The target was a STAS domain-containing protein from Bdellovibrio, or possibly one domain of it. Its site consisted of an exposed strand edge near the N-terminus, a neighbouring short helix and the loop after that helix.

Target sequence: MSLQLSFSIADKTTTISLKGALNEYSSALNGVEVNPQFDLTLDLKDLTSINSLGIRNFHSWIYSIECQRLRLLHCPRVFVHQLNLVNGFLPPKAEIESFFVPYFSEASGEETSVLFTKFLEYKAVNGKTKISFPKVTDSQGNPMELDVLKEVYFRFLDFYS

Starting 63-residue minibinder: VTLTIERRLDPDGRVTITLELDGDTVRLTLELDADDPEQLAWADRMVERFERLAEEFEAARRR

The two are predicted to dock like this:
């Protein structure tokens, strides 16, 4: 499966789950209709890869969509990379509600992704993002450390609340 | 290019429409409240839009 889109509507909110790859077949997003009077929530948990055509297709689509609130959930590393790389990738009203942060254990070699959620691990304070880094341990109890550069990976939070 | 459409009534009374374009290249799943006419009308429009998209993919393959 190259691209899977799952749609549901509840409580005046359209939820779209995007799974797989954003690529040349992501022009299928042009067939998507959302109610402009509803909130739009995108669940990106299972998005696995993005190429240059996928970036263009997604950017064009998300800027064309009319909705009340625009919320993104479970942003994976591949998507966070795009948020940091491309200024204005999302419309200014976009809210990043949660995203994954990769961690690594030097002791065991274990890798994991930790979900950071708005108002739990990060929040805006006087126009600046404050991050509360959780203690993360591997299966043996050893501490795990960020597998990303702090000053690079989290930069997108200054642009999206 | 093959567009497959399946409609299913779930045990909880929801209707699920699955559209598959060209096998497993693109899949849409619409979960609907069968008692909400606005959702049913929306689903009809989504099916129609994806039927047109499938025709565009077929036209592109011929070029």

The binder's third strand paired with the target's backbone at Leu3, Leu5 and Phe7, while the binder's helix lay against target residues from Ala28 to Glu33. All structures were computed, and each change in binding reflects how a structure prediction model rated the interface, with nothing measured. Every mutant was made from the best binder so far, called the reference, and compared with it.

The first mutant had glutamate in place of Asp24, glutamine in place of Leu30 and methionine in place of Gln39. Asp24 had grazed the target's N-terminus, Leu30 had rested on target Phe7, and Gln39 on target Ile9. Predicted binding was greatly reduced, and no reliable complex emerged. A polar group beside Phe7 may have been costly, but the three effects could not be separated.

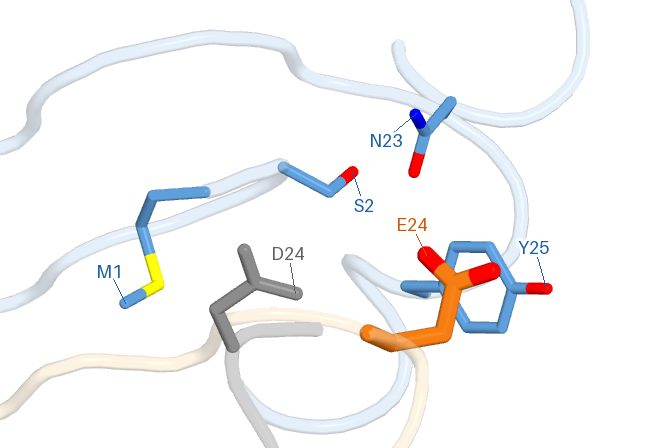
Glutamate in place of Asp24, laid onto the reference's pose near target Met1, Ser2, Asn23 and Tyr25, with the old side chain gray, the new one orange and target residues blue. In every panel, a dashed line is a polar contact in that particular model; only those that persist from model to model count as bonds in the text.

Next came glutamine in place of Met46, a helix residue nestled against target Phe7, Val32 and Glu33. This reduced predicted binding and left the pose uncertain. Glutamine is about as long as methionine, but its amide probably suited this largely greasy patch poorly.

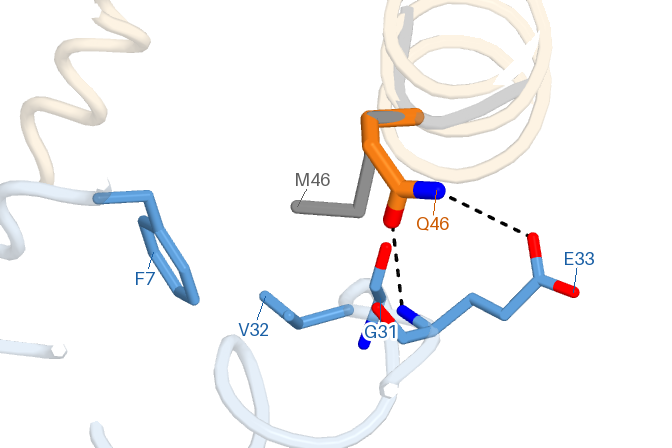
Glutamine in place of Met46, with target Phe7, Gly31, Val32 and Glu33.

Valine was tried in place of Thr29, which had made backbone hydrogen bonds to target Leu5 and Phe7 and touched target Ser6. Predicted binding improved, and this mutant became the reference. Valine kept those contacts and also reached target Gln4, which gained a hydrogen bond from binder Arg27, although binder Phe50 lost its packing. The added contacts with Gln4 may have steadied the paired strands.

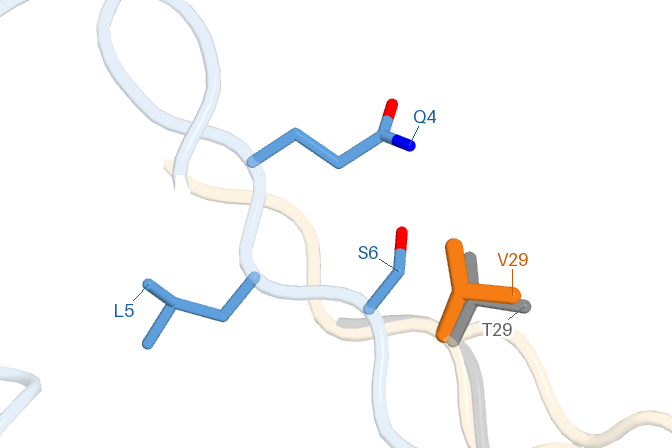
Valine in place of Thr29, with target Gln4, Leu5 and Ser6.

Another mutant put histidine in place of Arg27, which had paired with the target strand, lain against target Met1 and Gln4, and hydrogen-bonded to the latter. The result was reduced predicted binding. Histidine preserved the pairing and still touched Gln4, but lost the side-chain bond and the Met1 contact, presumably for lack of reach.

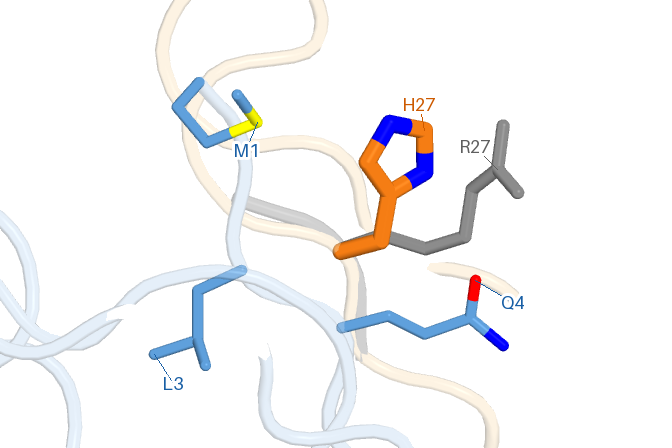
Histidine in place of Arg27, with target Met1, Leu3 and Gln4.

Valine in place of Asp24 was combined with glutamate in place of both Gln39 and Ala60. Asp24 had touched target Met1 and Gln39 target Ile9, while Ala60 had no lasting partner. Predicted binding was reduced. Val24 and Glu39 only brushed the target, Glu60 stayed clear, and binder Arg27 lost its bond to target Gln4. These small losses may have added up.

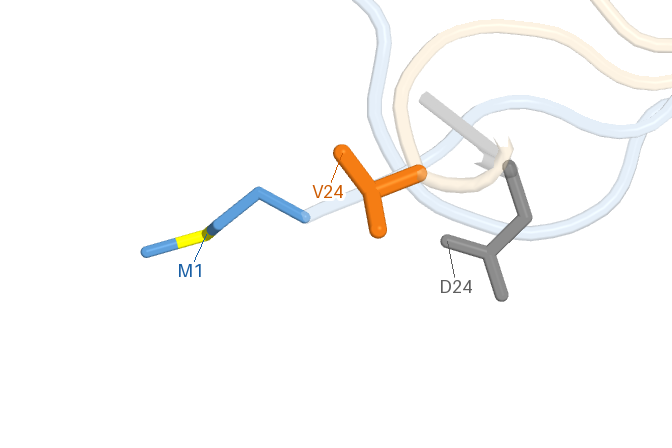
Valine in place of Asp24, with target Met1.

A further mutant carried valine in place of Thr25, threonine in place of Arg45 and isoleucine in place of Arg49. Thr25 had paired with the start of the target strand and touched target Tyr25. Both arginines had flanked target Glu33, with Arg45 forming a salt bridge and Arg49 bonding to the backbone of target Gly31. Predicted binding was sharply reduced, with no dependable pose. Removing two positive charges beside a glutamate was a plausible cause, though not an isolated one.

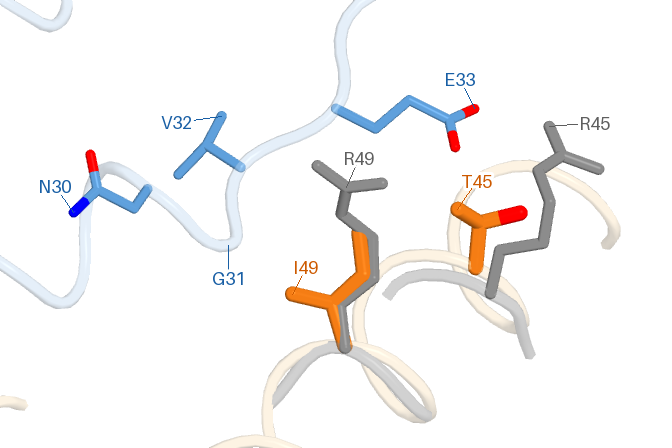
Isoleucine in place of Arg49 and threonine in place of Arg45, laid onto the reference's pose by target Asn30, Gly31, Val32 and Glu33.

Then came glutamate in place of Val29, asparagine in place of Glu31 and leucine in place of Met46. The first two positions had paired with the target strand, and Met46 had sat against target Phe7, Val32 and Glu33. The model could not place this mutant with confidence, and predicted binding was much reduced. Both new strand residues favor strands less than valine does, and branched leucine may have fitted methionine's space badly.

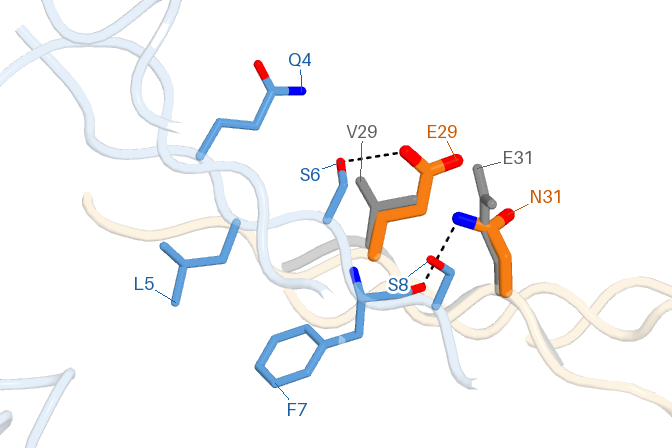
Glutamate in place of Val29 and asparagine in place of Glu31, with target Gln4 through Ser8.

Phenylalanine in place of Asp24 was tested with proline in place of Leu28 and arginine in place of Glu31. Asp24 had touched target Met1, Leu28 had covered target Leu5 and Phe7, and Glu31 had bonded to the backbone of Phe7. Predicted binding was heavily reduced, and no trustworthy pose remained. Proline was the likeliest culprit, since it distorts strands and lacks a backbone NH.

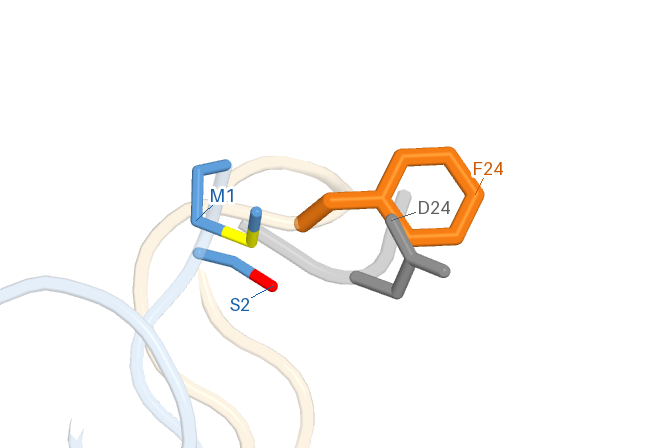
Phenylalanine in place of Asp24, with target Met1 and Ser2.

The next substitution was tyrosine in place of Phe50, a helix residue with no steady target contact in the reference. It greatly improved predicted binding and was carried forward. Tyrosine settled against target Ala28 and Gly31 and hydrogen-bonded to the backbone of target Ala28 and Val32. Its hydroxyl, the only added group, apparently anchored the ring where the target's helix ended, outweighing some packing lost by binder Arg49 and Leu53.

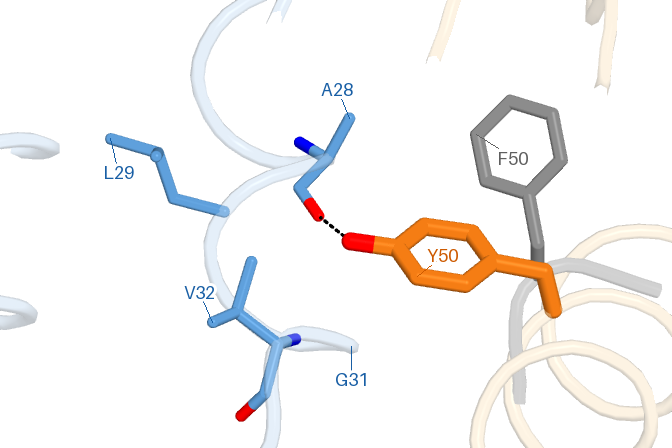
Tyrosine in place of Phe50, with target Ala28, Leu29, Gly31 and Val32.

On this reference, proline went in place of Glu31, lysine in place of Arg45 and asparagine in place of Met46. The old residues had supplied backbone pairing with target Phe7, the salt bridge to target Glu33 and packing around target Phe7 and Val32, respectively. A large reduction in predicted binding followed, without a credible complex. Lysine kept the charge, so suspicion fell more on the proline and the small, polar asparagine.

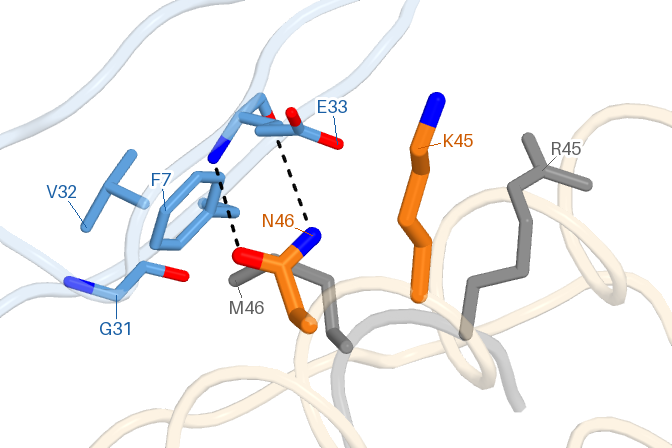
Asparagine in place of Met46 and lysine in place of Arg45, with target Phe7, Gly31, Val32 and Glu33.

Glutamine in place of Met46, which still lay against target Phe7, Val32 and Glu33, was now tested alongside Tyr50. Predicted binding was strongly reduced. Glutamine left Phe7 and only skimmed the target loop, while binder Arg49 and Tyr50 each lost a hydrogen bond to the target backbone. Methionine's packing thus seemed to support its neighbours' polar contacts.

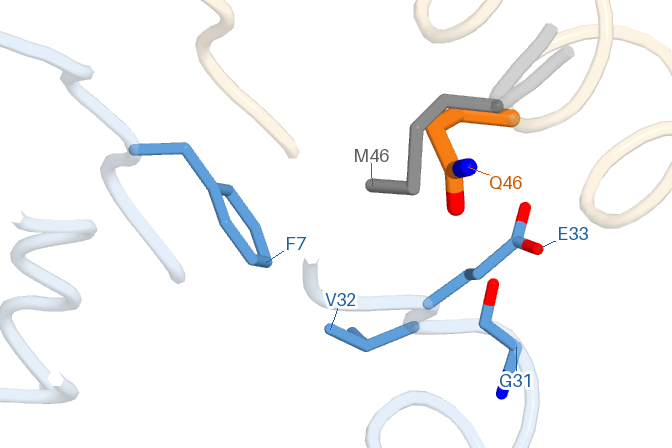
Glutamine in place of Met46 in the Tyr50 binder, with target Phe7, Gly31, Val32 and Glu33.

Proline was then put in place of Val29, whose backbone had bonded to target Leu5 and Phe7. This severely reduced predicted binding and gave no convincing pose. Proline cannot donate a backbone hydrogen bond, so it probably broke the pairing at its centre.

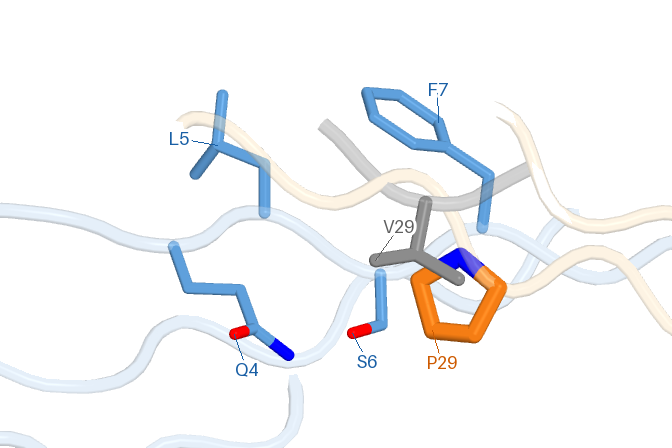
Proline in place of Val29, laid onto the reference's pose beside target Gln4 through Phe7.

Another mutant had valine in place of Asp24, glycine in place of Thr25 and valine in place of Leu53. Thr25 had bonded to the backbone of target Ser2 and Leu3 and touched target Tyr25. Asp24 had barely reached the target's N-terminus, and Leu53 had just grazed target Ala28. Predicted binding improved, making this the reference. Gly25 kept the Leu3 bond, Val24 met target Tyr25, Val53 met target Ala28, and binder Phe57 now touched both. Smaller side chains may have let the surfaces close together, but no single substitution could take credit.

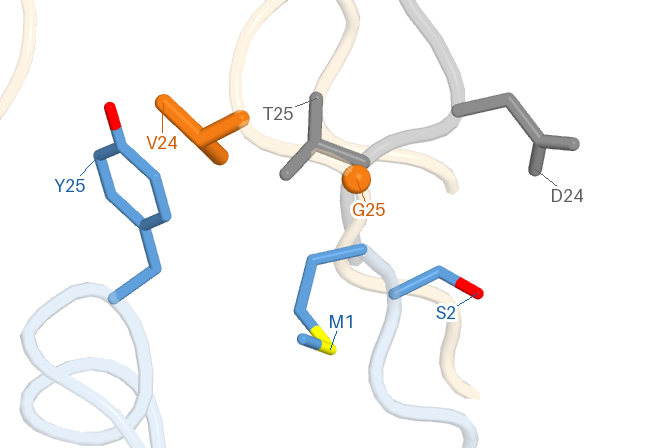
Glycine in place of Thr25 and valine in place of Asp24, with target Met1, Ser2 and Tyr25.

Threonine was introduced in place of both Leu28 and Arg49, with arginine in place of Tyr50. Leu28 had covered target Leu5 and Phe7, and the other two had bonded to the target backbone at Ala28, Gly31 and Val32. Together the substitutions reduced predicted binding. Thr28 lost Leu5 and Thr49 merely touched Gly31. Arg50 bonded to the backbone of target Ala28 and Asn30, which seemingly could not make up for the lost packing and bonds.

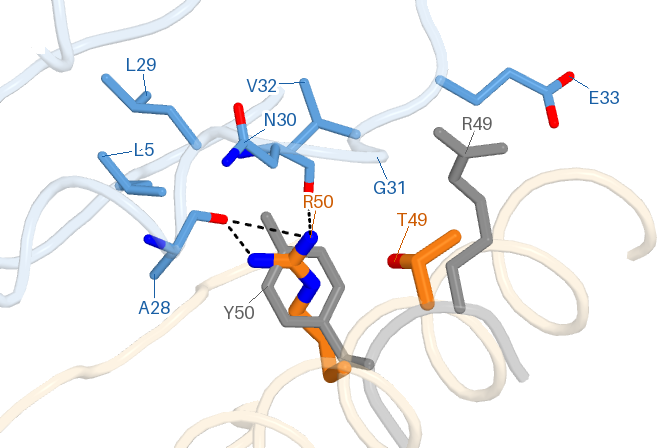
Arginine in place of Tyr50 and threonine in place of Arg49, with target Leu5 and Ala28 through Glu33.

Next were phenylalanine in place of Val24, leucine in place of Val26 and glutamine in place of Val29. Val24 had touched target Tyr25, Val26 target Tyr25 and Ala28, and Val29 target Gln4 and Ser6. Predicted binding was greatly reduced. Phe24 stayed on Tyr25 and Gln29 hydrogen-bonded to Gln4 and Ser6, but Leu26 shifted to target Leu3 and binder Phe57 lost Tyr25. Extra bulk may have disrupted the cluster around that tyrosine.

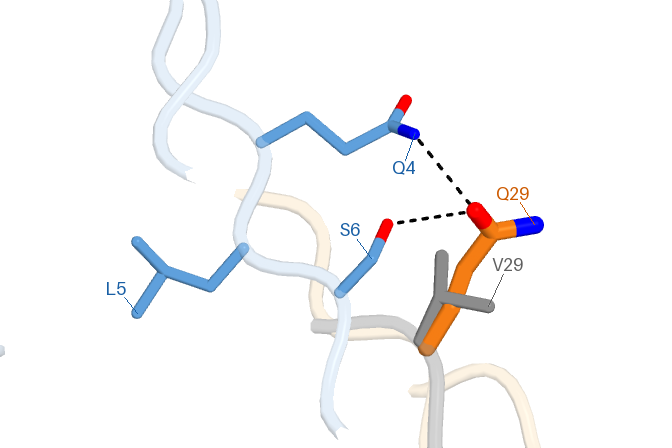
Glutamine in place of Val29, one of three substitutions, with target Gln4, Leu5 and Ser6.

Glutamine was also tried in place of Leu28, the residue lying over target Leu5 and Phe7. Predicted binding was reduced drastically, and the pose became unreliable. Burying an amide against two hydrophobic side chains was probably the cost.

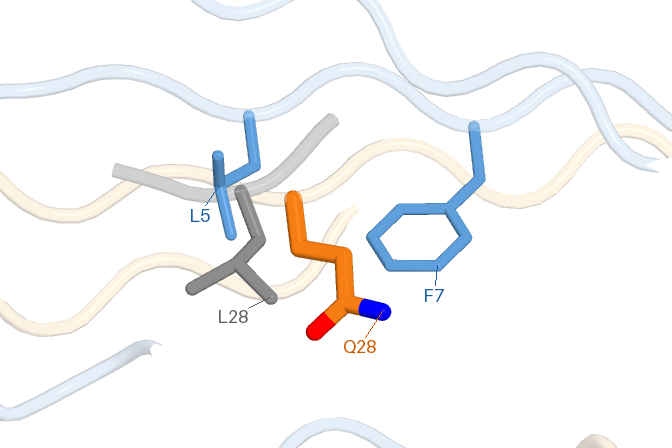
Glutamine in place of Leu28, with target Leu5 and Phe7.

Glutamine in place of Val29, which faced target Gln4 and Ser6, was then tested alone. Predicted binding was essentially unchanged, so valine stayed. Glutamine kept the backbone pairing and hydrogen-bonded to both polar partners, apparently an even trade. This suggested that the earlier triple mutant's loss had involved Phe24, Leu26 or both.

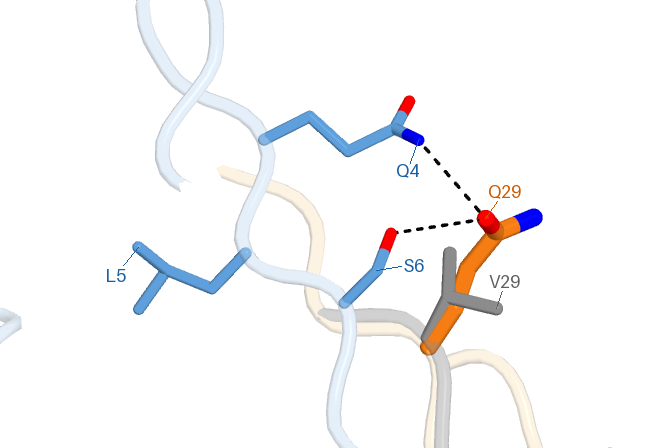
Glutamine alone in place of Val29, with target Gln4, Leu5 and Ser6.

Lysine in place of Glu31 came with valine in place of Gln39 and serine in place of Tyr50. Glu31 had paired with target Phe7, Gln39 had bonded to the backbone of target Ile9, and Tyr50 had gripped target Ala28, Gly31 and Val32. Predicted binding was reduced. Lys31 maintained the pairing, but Val39 and Ser50 lost steady contact. Serine's hydroxyl presumably sat on too short a side chain to reach the target.

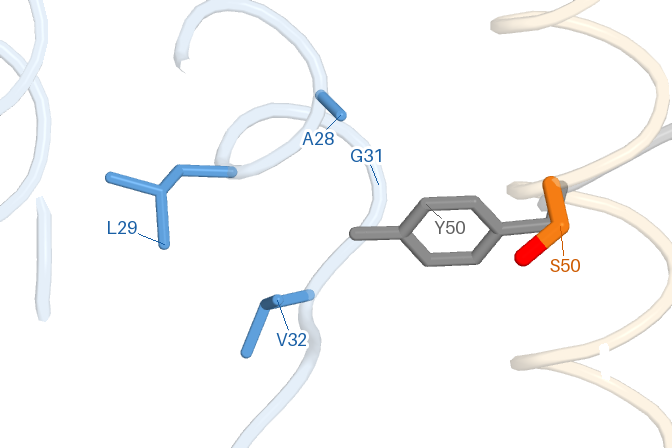
Serine in place of Tyr50, with target Ala28, Leu29, Gly31 and Val32.

Leucine was put in place of Arg27, which had paired with target Leu3 and Leu5 and hydrogen-bonded to target Gln4. Predicted binding was reduced by a wide margin. Only the Leu5 bond survived at this position, binder Gly25 also let go of Leu3, and binder Val24 and Val26 left target Tyr25. As with histidine, a shorter side chain lost the bond to Gln4, and here that end of the strand appeared to loosen.

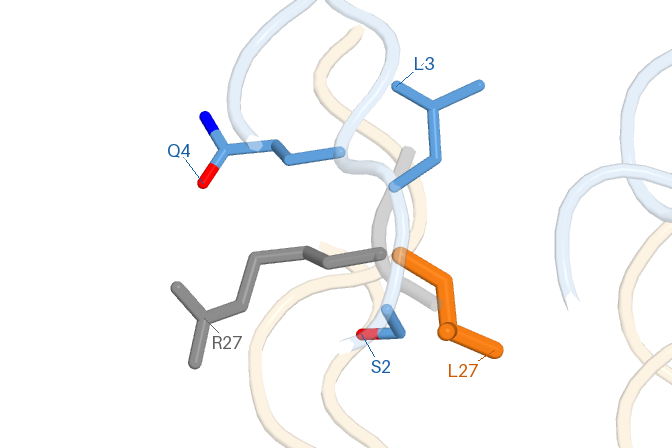
Leucine in place of Arg27, with target Ser2, Leu3 and Gln4.

The best design therefore carried Val24, Gly25, Val29, Tyr50 and Val53. Its interface was confidently modelled, and its predicted binding was greatly improved over the start.

Final sequence: VTLTIERRLDPDGRVTITLELDGVGVRLVLELDADDPEQLAWADRMVERYERVAEEFEAARRR

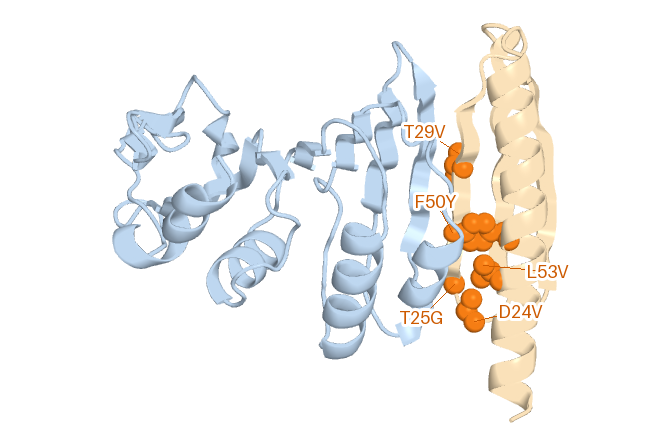
The final complex, with the target pale blue, the binder pale orange and side chains that differ from the start as orange spheres.

The predictions favored a binder strand paired without interruption to target Leu3, Leu5 and Phe7. Its hydrophobic face used Leu28 and Leu30 to cover target Leu5 and Phe7. On its other face, target Gln4 suited the long, hydrogen-bonding Arg27, while position 29 accepted valine or glutamine. From the binder's helix, the predictions favored hydrophobic Met46 against target Phe7 and Val32, and Tyr50 reaching the target backbone at Ala28 and Val32. Binder Trp42, never varied, also lay on target Phe7, and Arg45 and Arg49 flanked target Glu33. Compact residues at binder positions 24 to 26 and 53 worked as a group around target Tyr25 and Ala28. The changes to avoid were proline in the pairing strand, polar residues at 28 or 46, shorter side chains at 27 and, less certainly, added bulk near target Tyr25 or loss of the arginines beside target Glu33.